# Mutating a minibinder against a Calditrichota response regulator

The target is a response regulator from Calditrichota.

Target sequence: MRIFICEHDNGRARSMQAILSDYSYKVVTIEKNTDLFKRVNQQKPAVIIINEGFTDAAGIDTLNRLKNDPATRDIPVIFIGRNEKILHYAQSSDHNKLEVVGEPVKIKNLRHYIDRWTTLKSIYLKH

Starting binder sequence: GPKNSPLTAAETERLRQLSIAIFEEFFAPPGHPDFAVSAEERRTFRRLAWGHLKAKRAGIRLPGASRALVRLFDRAIEVFRRQ

The two are predicted to dock like this:
């Protein structure tokens, strides 16, 4: 299953892709909202990771757009940032399948959040 | 094969762990106690990264190294040099 990473900083995106690909995740980096929604329509990812600084729209706006649309609201999202007001806003939204994560992030913890939404978690929830 | 490699399997795994630590420190606030990479760890990274670069130059595959792991090492070296 594919993981989408929404991040406008090329250096951060390349580093995260390198790390997660080493753990055998299939990673697609997304730099713009138009690319995100085009790719989601072509092939729904298992998880979308959104950095708060994403693209020409603030990452919080991308999160809201995904969660307010019935076609995409069921896609798990991990929203990552360091702005306490933005993180609090995202947390208080009470959206389903949303994990809000404050920077800095240990890769071990990020992997745990991703695995929460993958096939292994689905298997455990059936019991 | 692995007997001709500049790094052992254990050293390759150590380089992987140090590479991740360098990334985590780079994206953390300066001096964060849970993310700091020590001077000894930096010296070890430099030494093992040199072994990785020697393997690349010689066309030798490190033990257990995938294409993804090679890219991880290359990216970590790039980040390390910015510091």
């Amino acid at each position: 299953m594919r993981i989408f990473i929404c991040e406008h900083d090329n250096g951060r995106a390349r580093s995260m892709q390198a790390i997660l690909s080493d753990y055998s995740y299939k990673v697609v980096t997304i730099e713009k909202n138009t690319d995100l929604f085009k790719r989601v329509n072509q092939q729904k990812p298992a998880v979308i990771i959104i950095n708060e600084g994403f693209t020409d729209a603030a990452g919080i706006d991308t999160l809201n757009r995904l969660k307010n649309d019935p076609a995409t609201r069921d896609i798990p999202v991990i929203f990552i940032g360091r702005n306490e007001k933005i993180l609090h806003y995202a947390q208080s939204s009470d959206h389903n399948k949303l994990e809000v994560v404050g920077e800095p992030v240990k890769i071990k913890n990020l992997r745990h959040y991703i695995d929460r939404w993958t096939t292994l978690k689905s298997i455990y929830l059936k019991h | 094969g692995p007997k001709n490699s500049p790094l052992t399997a254990a050293e390759t795994e150590r380089l992987r762990q140090l590479s991740i630590a360098i990334f985590e420190e780079f994206f953390a606030p300066p001096g964060h106690p849970d993310f700091a990479v020590s001077a000894e760890e930096r010296r070890t990274f430099r030494r093992l990264a040199w072994g990785h670069l020697k393997a690349k130059r010689a066309g030798i595959r490190l033990p257990g190294a995938s294409r993804a792991l090679v890219r991880l090492f290359d990216r970590a070296i790039e980040v390390f040099r910015r510091q």

All structures and mutational effects described here come from computation, and none has been measured in an experiment.

1. Phe35Ser, in a binder loop, makes predicted affinity fall sharply from the starting design, which is the initial baseline. The phenylalanine rests against target Pro104, Val105 and Lys106, whereas the mutant cannot be placed reliably on the target. Serine is probably too small and polar to cover this stretch.

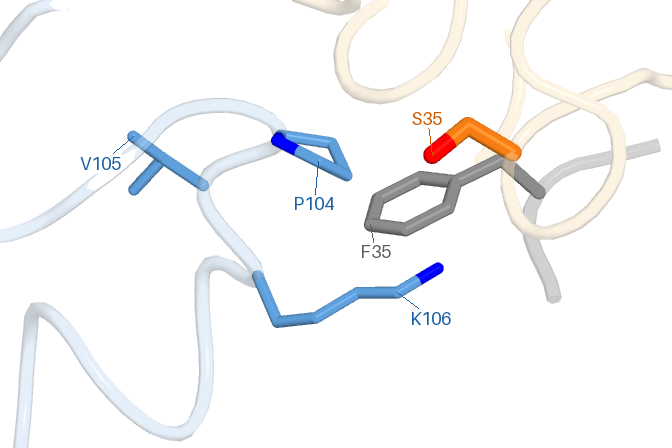
Phe35Ser beside target Pro104, Val105 and Lys106, with the old side chain gray, the new one orange and target residues blue. Throughout, dashed lines are the polar contacts of just the one model drawn; the text follows the consensus of the predictions, so the two can differ.

2. With Arg16Val in helix 1, predicted affinity falls steeply. The arginine forms a salt bridge with target Asp22 and a hydrogen bond to target Tyr23. A short, nonpolar valine can supply neither, which may be why no dependable complex emerges.

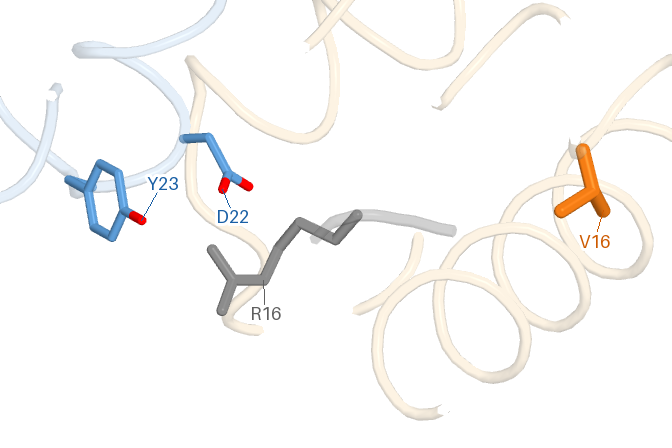
Arg16Val, laid onto the baseline pose, near target Asp22 and Tyr23.

3. Phe23Thr + Phe27Ser replaces two rings on helix 1, and predicted affinity falls far below the baseline. Binder Phe23 lies against target Ser15 and Ile19, and binder Phe27 against target Arg12 and Ser15. The mutant's placement is uncertain, plausibly because it loses so much nonpolar surface, but the two effects cannot be separated.

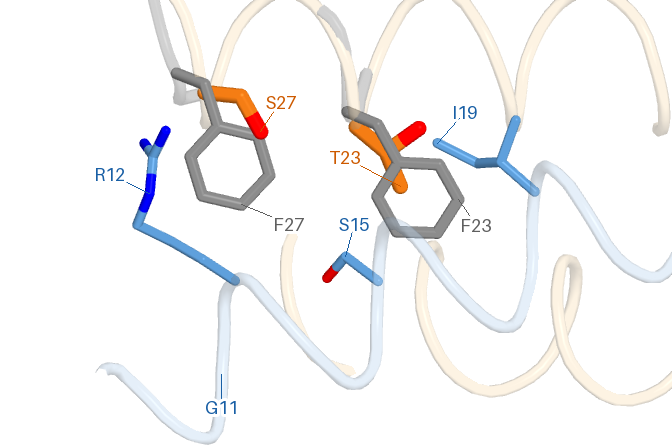
Phe23Thr + Phe27Ser, overlaid on the baseline pose, with target Gly11, Arg12, Ser15 and Ile19.

4. The loop mutation Pro29Ile brings a large fall in predicted affinity. The proline touches target Pro104, and the mutant has no convincing binding mode. Since isoleucine is also nonpolar, the loss may lie in proline's restraint on the loop backbone.

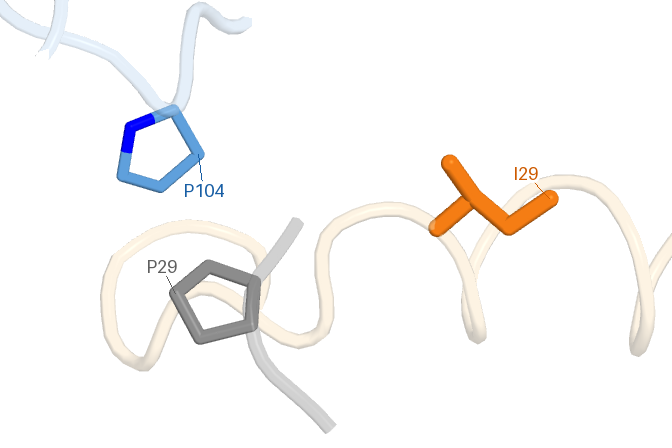
Pro29Ile, superimposed on the baseline pose, next to target Pro104.

5. Ile20Val shortens a helix 1 side chain, and predicted affinity falls. Isoleucine reaches target Tyr23 and Ile107, while valine keeps only Ile107, suggesting that it underfills the space. Elsewhere, binder Phe27 gains contact with target Met16, and binder Leu72 loses target Ile19.

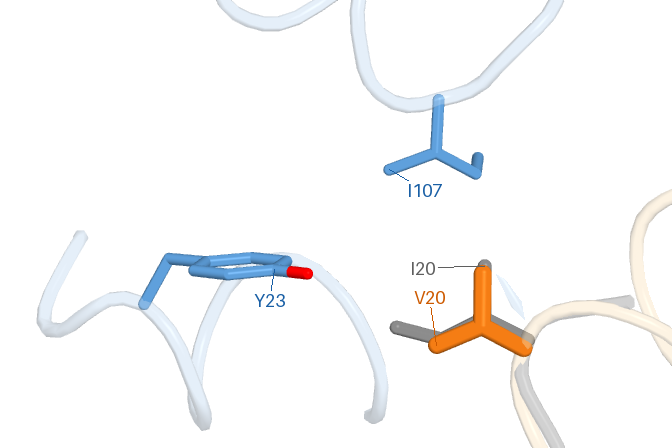
Ile20Val with target Tyr23 and Ile107.

6. Phe35Tyr leaves predicted affinity about level, so the baseline keeps phenylalanine. Tyrosine preserves the packing against target Pro104, Val105 and Lys106 and adds hydrogen bonds to the backbone of Pro104 and Lys106. These may only repay the cost of taking polar groups out of water.

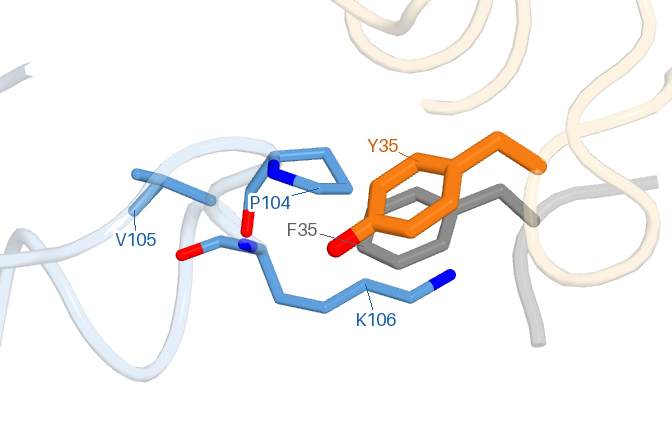
Phe35Tyr against target Pro104, Val105 and Lys106.

7. With Ala28Thr + Leu69Thr, in the loop and helix 3 respectively, predicted affinity rises, and this mutant becomes the baseline. Binder Leu69 only grazes target Asp22, whereas Thr69 hydrogen-bonds to it. Binder position 28 touches target Pro104 both before and after. Binder Arg16 also settles against target Asp22, while binder Pro29 leaves target Pro104. A hydroxyl plausibly suits the aspartate better than a hydrocarbon does, although neither mutation is tested alone.

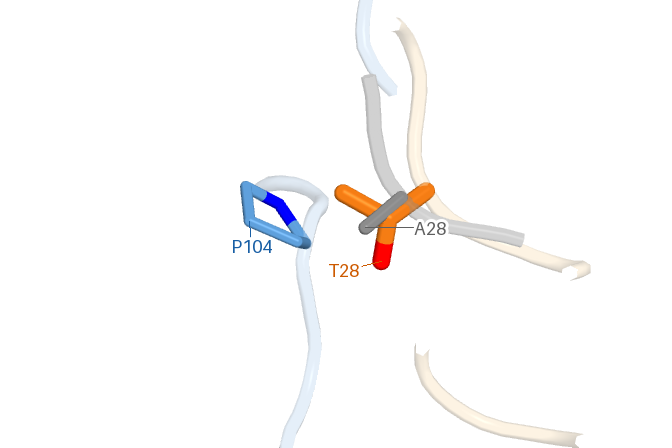
The Ala28Thr mutation beside target Pro104.

8. Glu24Asn, in helix 1, causes a steep fall in predicted affinity. The glutamate lies along target Lys106 and Ile107, pairing with the lysine's charge and hydrogen-bonding to the isoleucine's backbone. The mutant yields no trustworthy pose, probably because asparagine lacks both the charge and the reach.

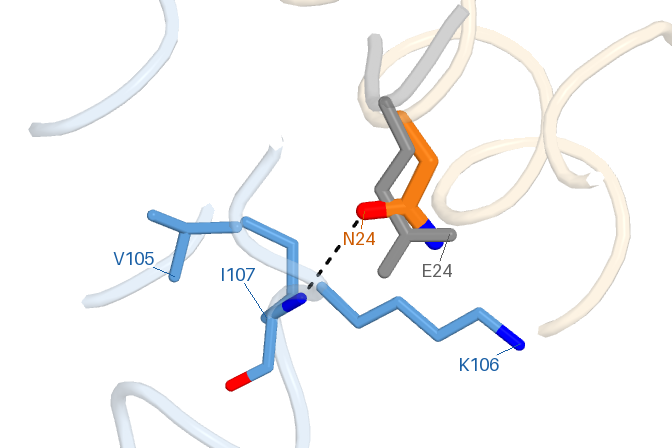
Glu24Asn with target Val105, Lys106 and Ile107.

9. Ile20Phe + Glu24Trp puts two aromatic residues on helix 1, and predicted affinity falls a long way. In the baseline, binder Ile20 meets target Tyr23 and Ile107, and binder Glu24 makes its salt bridge with target Lys106. Crowding, the lost charge or both could explain why the mutant finds no clear position.

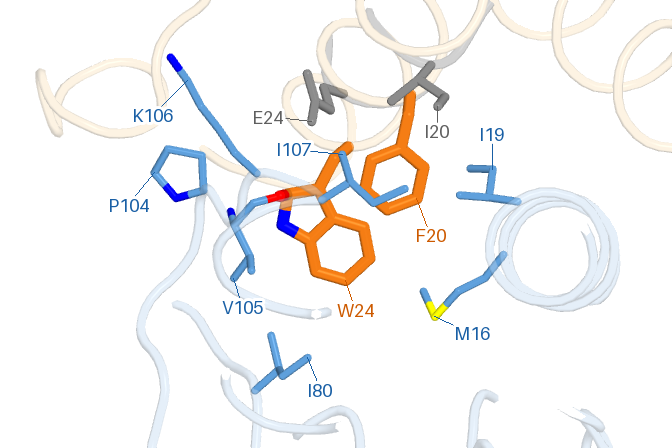
Ile20Phe + Glu24Trp among target residues including Met16, Ile19, Lys106 and Ile107.

10. For Arg16Glu + Ile20Leu, predicted affinity falls heavily, and the modelled complex is unreliable. Glutamate puts a negative charge where arginine pairs with target Asp22, while leucine reshapes the side chain facing target Tyr23 and Ile107. Repulsion is a reasonable suspect, but leucine's share is unknown.

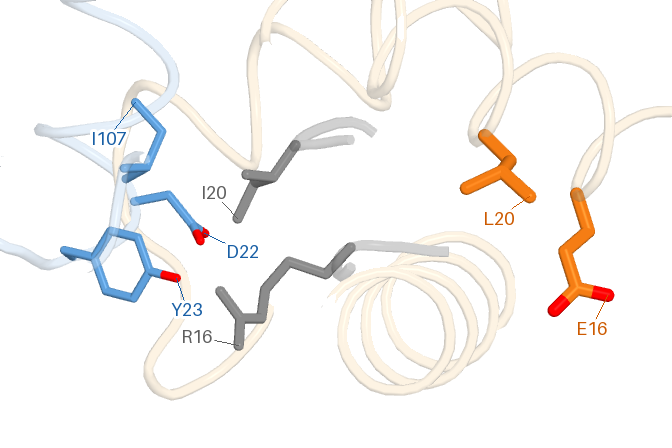
Arg16Glu + Ile20Leu, laid onto the baseline pose, with target Asp22, Tyr23 and Ile107.

11. Predicted affinity falls with the loop mutation Asp34Gln. The aspartate's backbone hydrogen-bonds to target Lys106, but glutamine makes no lasting contact, so the side chain may help position the loop. Binder Arg16 also loses its packing against target Asp22. New contacts from binder Phe26 to target Gly11 and Arg12, and from the binder Phe27 backbone to Arg12, apparently do not compensate.

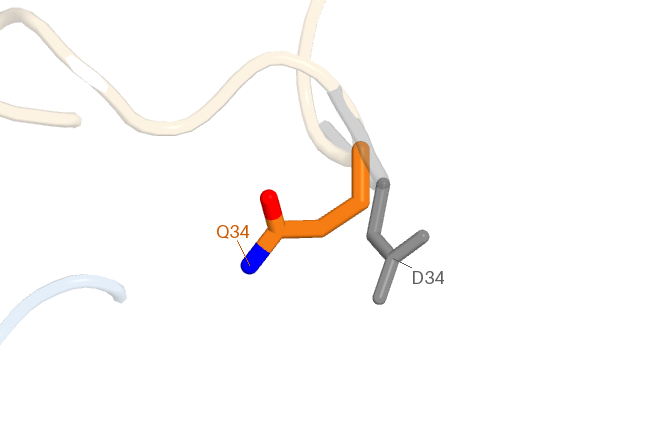
Asp34Gln, with no target residue near enough to draw.

12. His32Val + Thr69Asn alters the loop and helix 3, and predicted affinity falls sharply. In the baseline, binder His32 leans on target Pro104 and binder Thr69 hydrogen-bonds to target Asp22. Either interaction may be disrupted, but without a credible pose for the mutant the cause stays open.

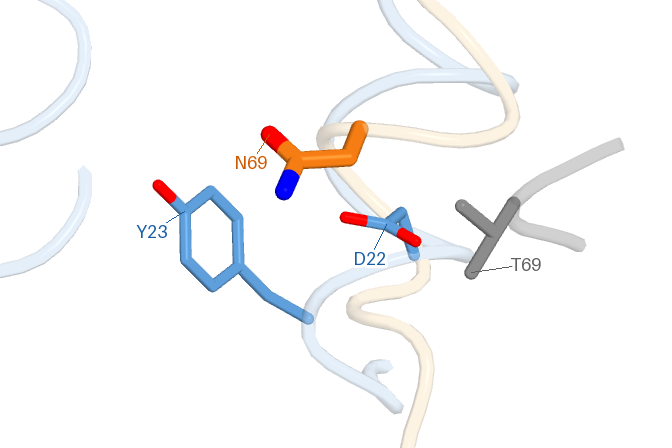
The Thr69Asn mutation, overlaid on the baseline pose, near target Asp22 and Tyr23.

13. When helix 3 carries Glu78Trp, predicted affinity falls. The glutamate forms a salt bridge with target Arg14, whereas tryptophan finds no stable partner. Binder Arg16 also loses its packing against target Asp22 and Tyr23 and its hydrogen bond to the latter, so the cost may extend beyond the missing charge pair.

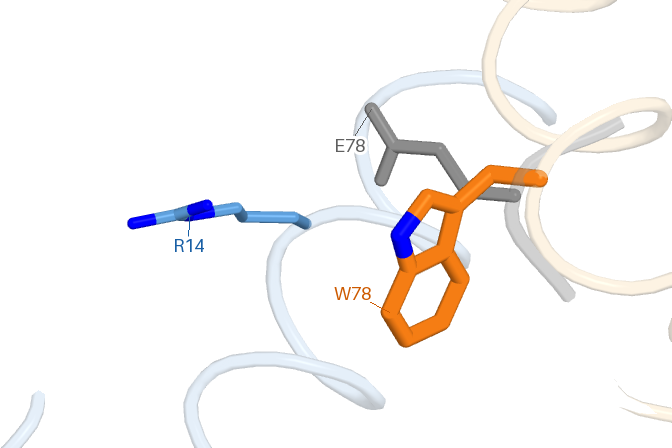
Glu78Trp beside target Arg14.

14. Ala68Val adds bulk to helix 3, and predicted affinity falls. Alanine touches target Ser21, and valine reaches target Asp22 as well. However, binder Arg16 gives up its packing against target Asp22 and Tyr23 and its hydrogen bond to that tyrosine. The larger side chain seems to disturb more useful interactions than it adds.

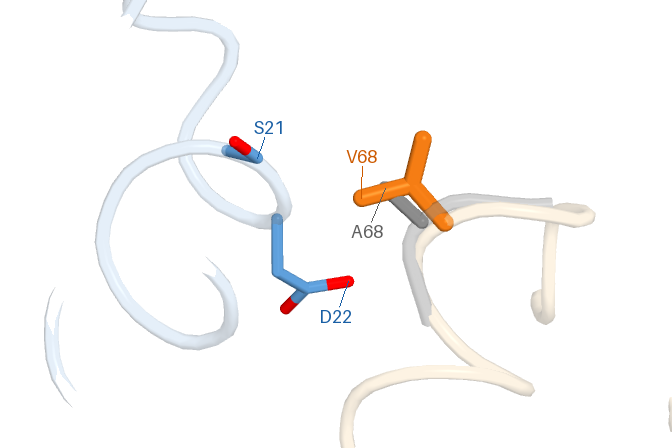
Ala68Val with target Ser21 and Asp22.

15. Phe23Leu, in helix 1, makes predicted affinity rise and joins the baseline. Leucine retains the contacts with target Ser15 and Ile19 while its neighbours rearrange. Binder Ile20 and Phe27 gain target Ile19, and binder Phe26 gains target Gly11. In exchange, binder Ile20 loses target Ile107, and binder Arg75 stops packing against target Gly11 and Ser15. A smaller but still nonpolar side chain may let helix 1 seat better.

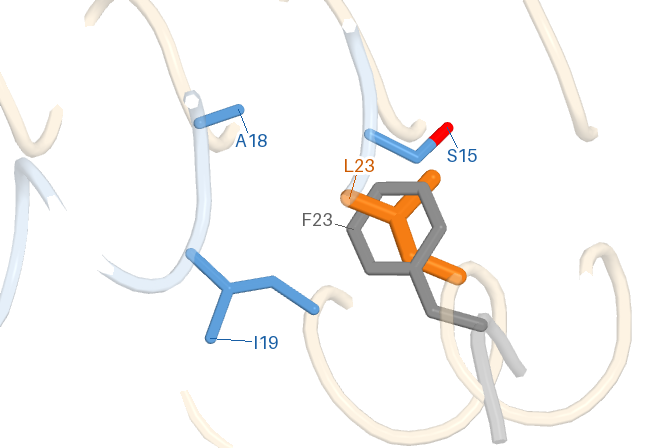
Phe23Leu facing target Ser15, Ala18 and Ile19.

16. With His32Thr, predicted affinity is essentially unchanged, and histidine stays in the baseline. Histidine rests on target Pro104, which threonine hardly reaches. This particular loop contact therefore appears to contribute little.

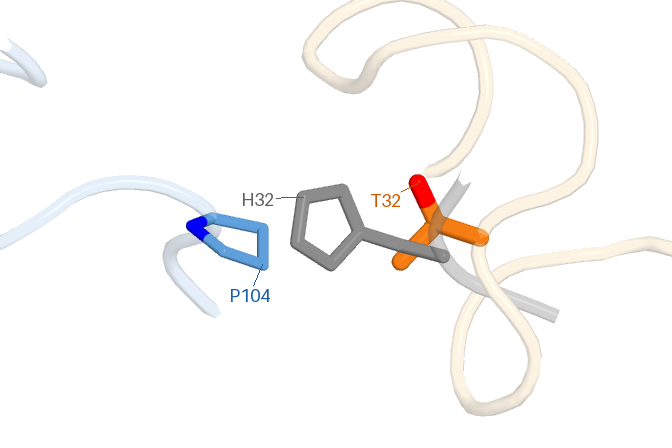
His32Thr near target Pro104.

17. Predicted affinity rises with Phe27Met in helix 1, and the mutation is kept. The ring contacts target Arg12, Ser15, Met16, Ile19 and Ile107. Methionine retains Arg12, Ser15 and Met16, and its backbone hydrogen-bonds to Arg12, while binder Pro29 gains target Glu103. The flexible chain may fit the target helix more comfortably despite its narrower footprint.

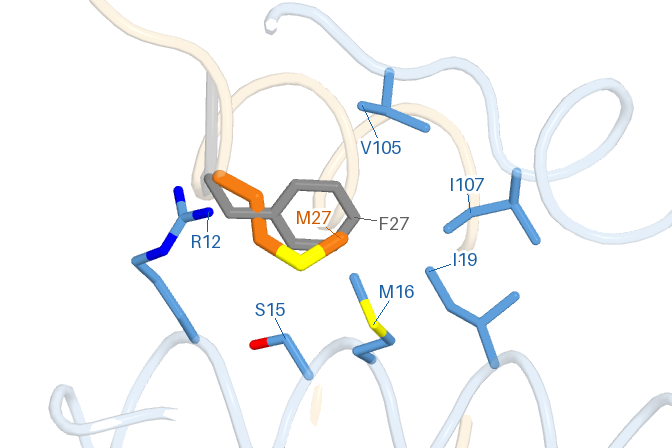
Phe27Met with target Arg12, Ser15, Met16, Ile19, Val105 and Ile107.

The best design overall carries Phe23Leu + Phe27Met + Ala28Thr + Leu69Thr. Its predicted affinity is far above that of the starting design, and its interface is modelled with confidence.

Final binder sequence: GPKNSPLTAAETERLRQLSIAILEEFMTPPGHPDFAVSAEERRTFRRLAWGHLKAKRAGIRLPGASRATVRLFDRAIEVFRRQ

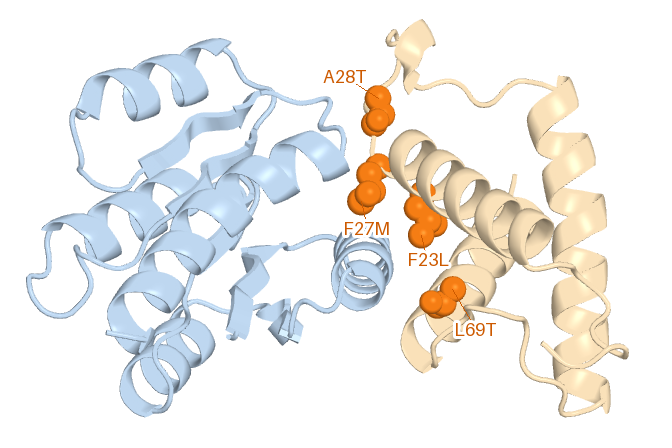
The whole final complex, with the target pale blue, the binder pale orange and side chains that differ from the start as orange spheres.

Against this target, the predictions favor a nonpolar core flanked by complementary charges. Binder Ile20, Leu23 and Met27 cover the target helix from Arg12 to Tyr23. Isoleucine does better than valine at binder position 20. At positions 23 and 27, leucine and methionine each outperform phenylalanine, but making both small and polar is strongly disfavored.

Around that core, the models prefer binder Arg16 opposite target Asp22, binder Glu24 opposite target Lys106, and binder Glu78 opposite target Arg14. The target loop from Pro104 to Lys106 is best served by an aromatic ring at binder position 35, either phenylalanine or tyrosine. Binder Pro29 and Asp34 are worth retaining, possibly for the shape of their loop, whereas position 32 tolerates threonine. Threonines at binder positions 28 and 69 are favored as a pair.

The predictions argue against removing the salt bridges, stripping the ring from binder position 35, or enlarging binder Ala68 to valine. An added contact does not by itself raise predicted affinity, so each mutation should also be judged by what happens to its neighbours.